# Reshaping a nanobody against an amidohydrolase

A glutamate on a helix of Brevibacillus adenosylcobinamide amidohydrolase forms salt bridges with both a lysine and an arginine of the starting nanobody. The surrounding site combines helices and loops.

Target sequence: MQFIKDWYLDVNEKRVLIHYPKGFRACSSAVFGGGISEAKWVLNQYVGKSYLSDNPEEDIRRFVLQNQAIPEQTIGLLTAACVEDVGVSTLKGDEFELCAIVTTGVGNAARAGTVEQRYNAYAAGTINTVVFIDGNLTDGALVNAVITATEAKTIALAEMGISDGEGRGATGTTTDAIVVAATCDQSHYQSVHPYAGTATNLGHAIACAVRDATRMALTHELNRKERRSAE

Starting nanobody: QLQLVESGGGLVQPGGSLRLSCEASGFPIRFLLMGWYRQAPGKQRELVAKIDVLDSTRYADSVKGRFTISRDNAKNTVYLQMNSLRPEDTAIYYCAAIRFDGGEFRRYWGKGTPVTVSS

Predicted starting complex, target first:
């Protein structure tokens, strides 16, 4: 799938790999290359549900090299979700185009503020959200977009009735991550977006794309599990 | 609690048509994987048709081109239009809904509606 020129998305049973050779600026909670950073790749690597690591950064560095990417230019995520269930949604608006790429697995669905079991060691995420934006965003807008994407993920889960195993509505899983990336290429678009809240044009598009991609990923998971249980 | 009630079954001659309905209550079907299954005497229950949250449909090979699954989200109802019916379509037809609840895959069944195709 290709949403903008020279942007590449490759999905197999092991990982989602995004490559944009011109580079991008991102705000993310990623375990590898997270925070505010610049990069050329995003890797979301499958590691199975029993994965637990004292050194997830070294594990991810190895996966990055296996994918012929450059670790110092890569934002790396780990997932316990079935990667082939990925949901993808694109939207184009005034002075931007964006793509949401979501992997989900809700085996550890949780409601924020109610989780009793907590960790010191890293466990792989089961909802990983990537929002890739061709557009000019301030750093404040990147942070604002993380807020908006989180809200959209939470609404998608609520709509589909996902609960935390105690019957309470889930807001995510115990190990979710979000990456918001922006090209910041003023040759494509001239306007700078200082905000990405739900009432802005950009924020609305982020919310719709993330909600739809999350629903898509959950639906793919339901279809796959239904097929296997019918066998 | 999600509940499913089927209707529209009955006796029909070969080549005839029936429309099955499944009215759901307790949860919106727009966010569920919905399906029709059937079970003939002495056989295992088999998938007939399903429709997912994205409106993608899938059919058993034995019914392709003859059966159509659809839904009306406003009525919270799933349909199975069955055309060109054959004696081998004789079975009890069950509506099913599938959702995640607490991270677990859960399947809900209706009580079934019998369909008999007989000359």
């Amino acid at each position: 799938m290709q949403f903008i020129k020279d942007w590449y998305l490759d999905v197999n049973e092991k990982r989602v790999l995004i490559h944009y050779p011109k580079g991008f600026r991102a705000c993310s909670s990623a375990v590898f290359g997270g925070g505010i950073s610049e990069a050329k790749w995003v890797l979301n690597q499958y590691v199975g549900k029993s994965y637990l690591s004292d050194n997830p950064e070294e594990d991810i560095r190895r996966f990055v090299l296996q994918n012929q990417a450059i670790p110092e230019q890569t934002i790396g995520l780990l997932t316990a979700a079935c990667v082939e269930d990925v949901g993808v949604s694109t939207l184009k608006g005034d002075e931007f185009e964006l793509c949401a790429i979501v992997t989900t697995g809700v085996g550890n669905a949780a409601r924020a503020g109610t989780v009793e079991q907590r960790y010191n060691a890293y466990a792989a995420g089961t909802i990983n959200t990537v929002v890739f934006i061709d557009g000019n965003l301030t750093d404040g807008a990147l942070v604002n977009a993380v807020i908006t994407a989180t809200e959209a993920k939470t609404i998608a889960l609520a709509e589909m009735g996902i609960s935390d195993g105690e019957g309470r509505g889930a807001t995510g899983t115990t190990t979710d991550a979000i990456v918001v990336a922006a090209t910041c290429d003023q040759s494509h678009y001239q306007s700078v977006h200082p905000y990405a809240g739900t009432a802005t044009n950009l924020g609305h598009a982020i919310a719709c794309a993330v909600r739809d991609a999350t629903r898509m990923a959950l639906t793919h998971e339901l279809n796959r599990k239904e097929r296997r249980s019918a066998e | 609690q999600l509940q499913l009630v089927e209707s529209g079954g009955g006796l029909v001659q070969p080549g005839g048509s029936l429309r099955l309905s499944c009215e759901a209550s307790g949860f919106p079907i727009r966010f569920l994987l919905m399906g029709w299954y059937r079970q003939a005497p002495g056989k295992q229950r088999e998938l007939v048709a399903k429709i997912d949250v994205l409106d993608s449909t899938r059919y058993a090979d034995s019914v392709k081109g003859r059966f159509t699954i659809s839904r009306d989200n406003a009525k919270n109802t799933v349909y199975l239009q069955m055309n060109s019916l054959r004696p081998e379509d004789t079975a009890i037809y069950y509506c099913a809904a599938i959702r995640f609840d607490g991270g677990e895959f859960r399947r809900y069944w209706g009580k079934g509606t019998p369909v008999t195709v007989s000359s």

All structures here are modelled, and every verdict on binding comes from a computed assessment of the interface rather than an experiment. Numbering is sequential along each chain, making that glutamate target E226. Each step alters the parent sequence, the best nanobody so far.

## Step 1: L to K at position 54, F to W at position 105

Q: L54 in CDR2 rests on target M216 and T219, and F105 in CDR3 on target K225, E226 and S229. What does replacing both do?

A: The pair is predicted to diminish binding greatly, and no reliable pose emerges. A charge beside methionine or an oversized ring could be responsible.

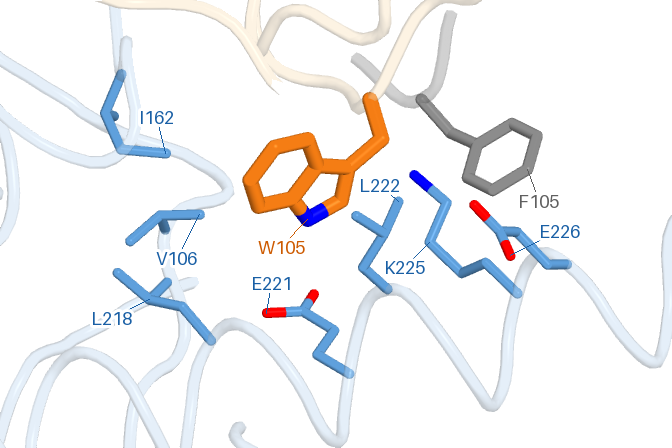
F to W at position 105, with the old side chain gray, the new one orange, and target residues including K225 and E226 blue. Only one of the repeated predictions is pictured each time, with dashes for its possible hydrogen bonds; a bond that most other predictions lack is treated as absent in the text.

## Step 2: G to K at position 102

Q: The backbone of G102 in CDR3 hydrogen-bonds to target S163. How does lysine fare?

A: It is predicted to boost binding and joins the parent sequence. That bond persists, and binder G103 adds a backbone bond to S163. Binder K50 and R99 gain contacts with target N223 and G161 respectively, while R107 loses its salt bridge. The loop may be settling differently.

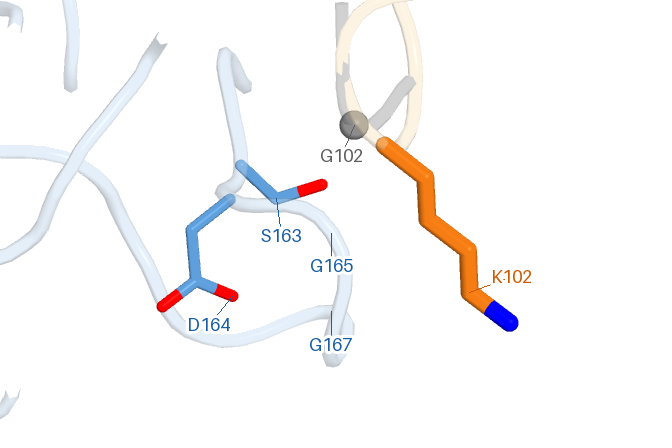
G to K at position 102, near target S163 and D164.

## Step 3: G to Y at position 103

Q: G103 in CDR3 bonds backbone to backbone with target S163. What follows from adding a ring?

A: Predicted binding diminishes sharply. The complex cannot be modelled with confidence, perhaps because tyrosine needs more room than the close backbones allow.

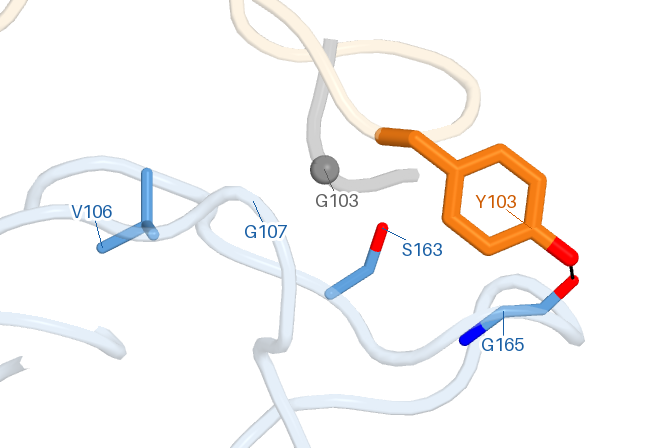
G to Y at position 103, near target V106 and S163.

## Step 4: D to N at position 52

Q: D52 in CDR2 lies against target T219 and hydrogen-bonds to N223. How does its neutral counterpart compare?

A: Asparagine is predicted to diminish binding severely, leaving no dependable pose. Since the shapes are similar, the carboxylate's charge or hydrogen-bond acceptors probably matter.

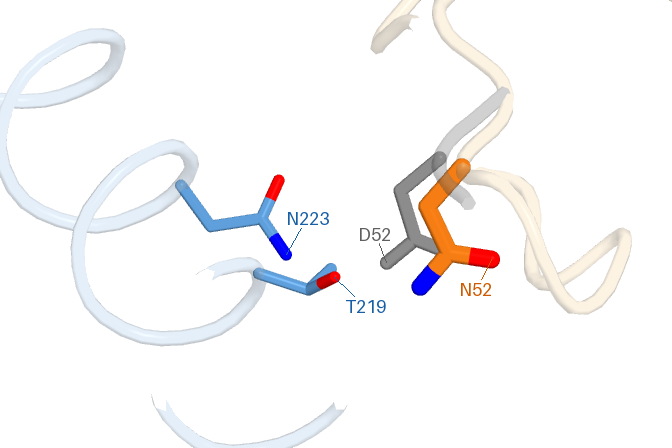
D to N at position 52, overlaid on the parent's pose beside target T219 and N223.

## Step 5: G to A at position 103

Q: G103 still pairs with the backbone of target S163. What does a methyl group do here?

A: This substitution is predicted to boost binding and is carried forward. The backbone bond stays, though binder R99 loses its packing against target G161 and binder D101 its bond to S163. The contacts do not explain the gain; alanine may stiffen the loop while fitting where tyrosine cannot.

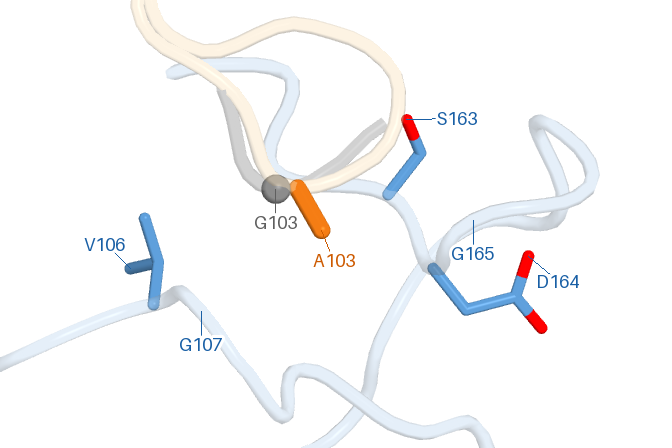
G to A at position 103, near target V106 and S163.

## Step 6: D to H at position 52

Q: What happens when histidine inherits D52's place against target T219 and N223?

A: Modelled binding is greatly diminished, with no trustworthy pose. Histidine is bulkier and, like asparagine, lacks the negative charge, again suggesting a need for the carboxylate.

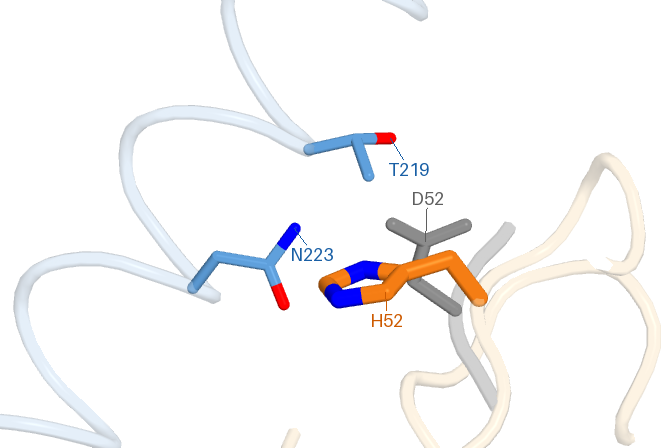
D to H at position 52, overlaid on the parent's pose beside target T219 and N223.

## Step 7: R to N at position 99

Q: R99 in CDR3 hydrogen-bonds to the backbone of target G161. How does a shorter polar residue perform?

A: It is predicted to diminish binding steeply, and the nanobody's placement becomes uncertain. Asparagine may lack the reach for that bond.

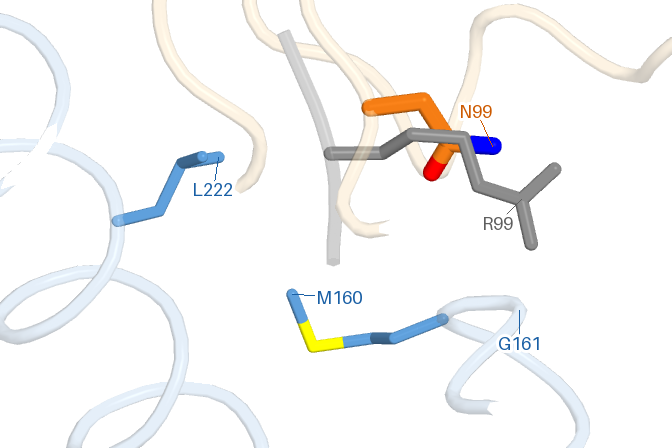
R to N at position 99, near target M160 and G161.

## Step 8: T to I at position 57, F to P at position 105

Q: T57 in CDR2 has no consistent target contact, while F105 leans on target K225 and E226. What is their joint replacement expected to do?

A: Together they are predicted to boost binding, and both enter the parent sequence. I57 makes no lasting contact either, and P105 keeps both partners. Binder F31 gains target R215, and A103 gains V106 and a backbone bond to K225, while L33, Y37 and K50 each lose a contact. Proline may shape CDR3 favorably, but neither substitution is tested alone.

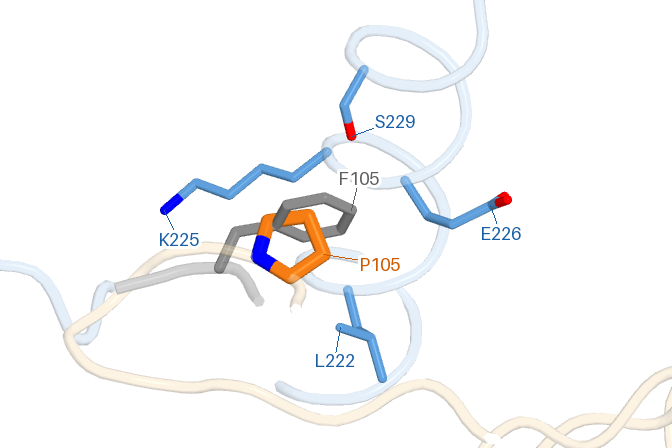
F to P at position 105, near target K225 and E226.

## Step 9: L to K at position 33, F to N at position 100

Q: L33 in CDR1 grazes target L222 and N223; F100 in CDR3 nestles among target V106, I162, E221 and L222. What if both turn polar?

A: Predicted binding diminishes drastically, and no convincing complex forms. Lost hydrophobic packing is a plausible cause, though the added charge could contribute.

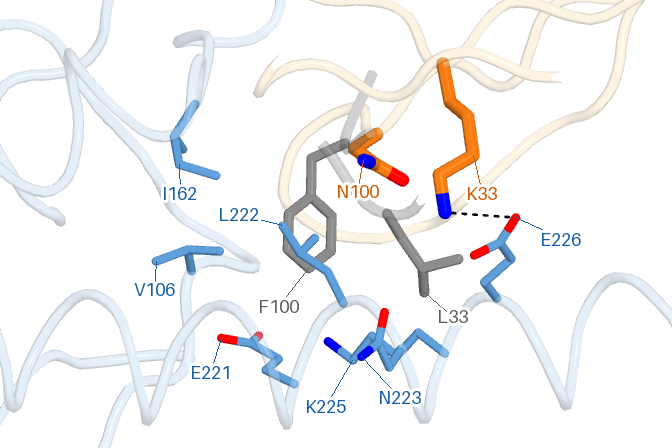
L to K at position 33 and F to N at position 100, near target V106, I162 and L222.

## Step 10: K to N at position 102

Q: K102 now only brushes target S163 and G165. How does asparagine compare?

A: Predicted binding is essentially unchanged, so K102 stays. N102 skims G165, suggesting that lysine's charge contributes little in this parent sequence.

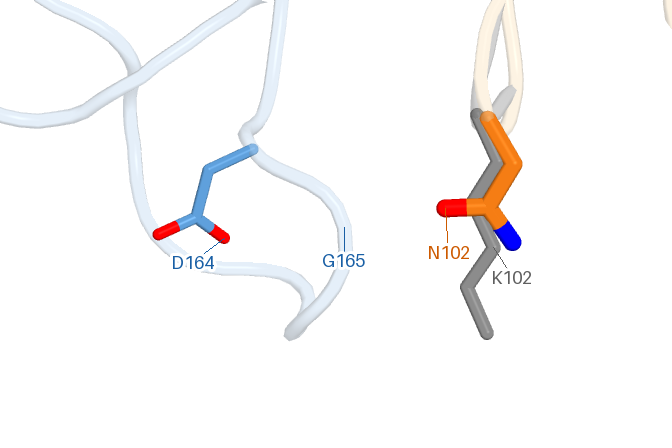
K to N at position 102, near target D164 and G165.

## Step 11: V to A at position 53, K to G at position 102

Q: V53 in CDR2 sits against target T219, and K102 lightly meets target S163 and G165. What does trimming both do?

A: Computed binding holds about level, and the parent sequence stands. A53 just reaches T219, G102 grazes target V106, and binder A103 loses its packing there. Both positions seem tolerant by now, although opposing effects could cancel.

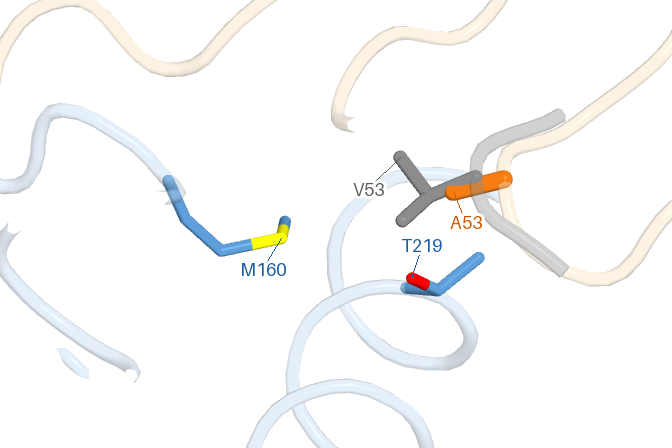
V to A at position 53, near target M160 and T219.

## Step 12: L to F at position 54

Q: L54 lies on target M216 and T219. How does a larger hydrophobic side chain fare?

A: Phenylalanine is predicted to diminish binding greatly. It keeps both partners and adds target R215, while binder Y37 regains a hydrogen bond to target E226. These contacts leave the loss unexplained, though a rigid ring may fit the helix poorly.

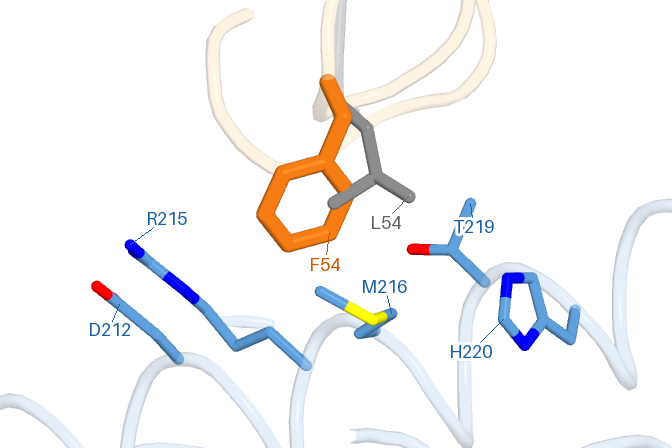
L to F at position 54, near target R215, M216 and T219.

## Step 13: F to L at position 100

Q: F100 contacts target V106, I162, E221 and L222. What happens with leucine there?

A: Binding is predicted to diminish. L100 loses V106 and keeps the others, while binder L33, R99 and R107 gain contacts. Leucine probably fills this largely hydrophobic patch less completely.

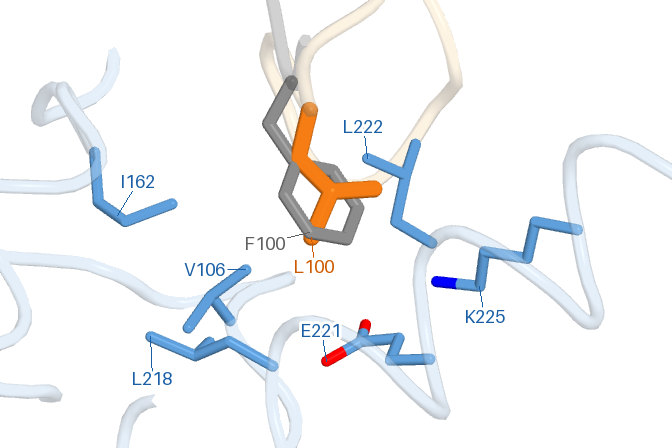
F to L at position 100, near target V106, I162 and L222.

## Step 14: L to F at position 33, V to T at position 53

Q: L33 hardly reaches target L222 and N223, and V53 rests on target T219. What do a ring and a hydroxyl bring?

A: The combination is predicted to diminish binding. F33 presses against T219, L222 and N223, and T53 hydrogen-bonds to T219. Crowding or the cost of burying a hydroxyl might outweigh these contacts, but the two effects cannot be separated.

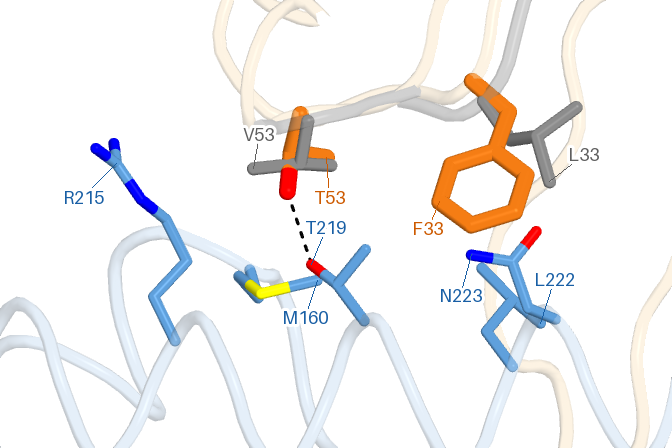
L to F at position 33 and V to T at position 53, near target T219, L222 and N223.

## What this target wants

The best design comes from step 8 and carries I57, K102, A103 and P105, which together are predicted to boost binding greatly over the start.

Its sequence: QLQLVESGGGLVQPGGSLRLSCEASGFPIRFLLMGWYRQAPGKQRELVAKIDVLDSIRYADSVKGRFTISRDNAKNTVYLQMNSLRPEDTAIYYCAAIRFDKAEPRRYWGKGTPVTVSS

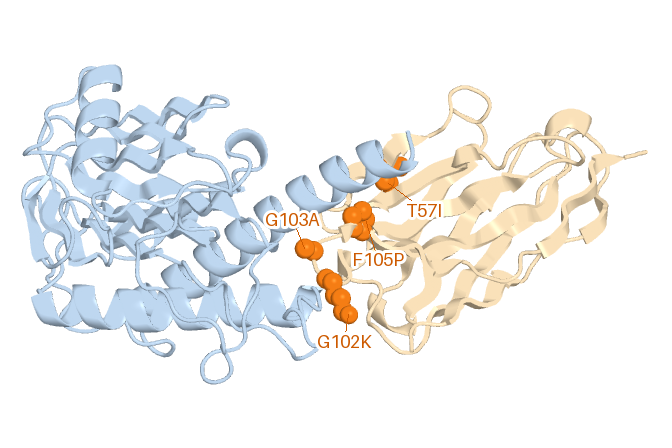
The whole final complex, with the target pale blue, the binder pale orange, and side chains that differ from the start as orange spheres.

In the model, binder D52, V53 and L54 line the target helix around T219, while K50 and R107 form salt bridges with target E226, flanked by binder I98 and P105. Binder F27, F31 and R99 cover target E159 to G161, and F100 links the target's loops to its helix.

The predictions favor aspartate at 52, leucine at 54, a long hydrogen-bond donor like arginine at 99, and phenylalanine at 100. They also favor a small alanine at 103, and proline at 105 paired with isoleucine at 57. Position 102 appears permissive once these are in place.

The predictions argue against removing the carboxylate at 52, shortening 99 or 100, and placing aromatic rings at 54 or 103. Extra contacts alone do not ensure stronger predicted binding.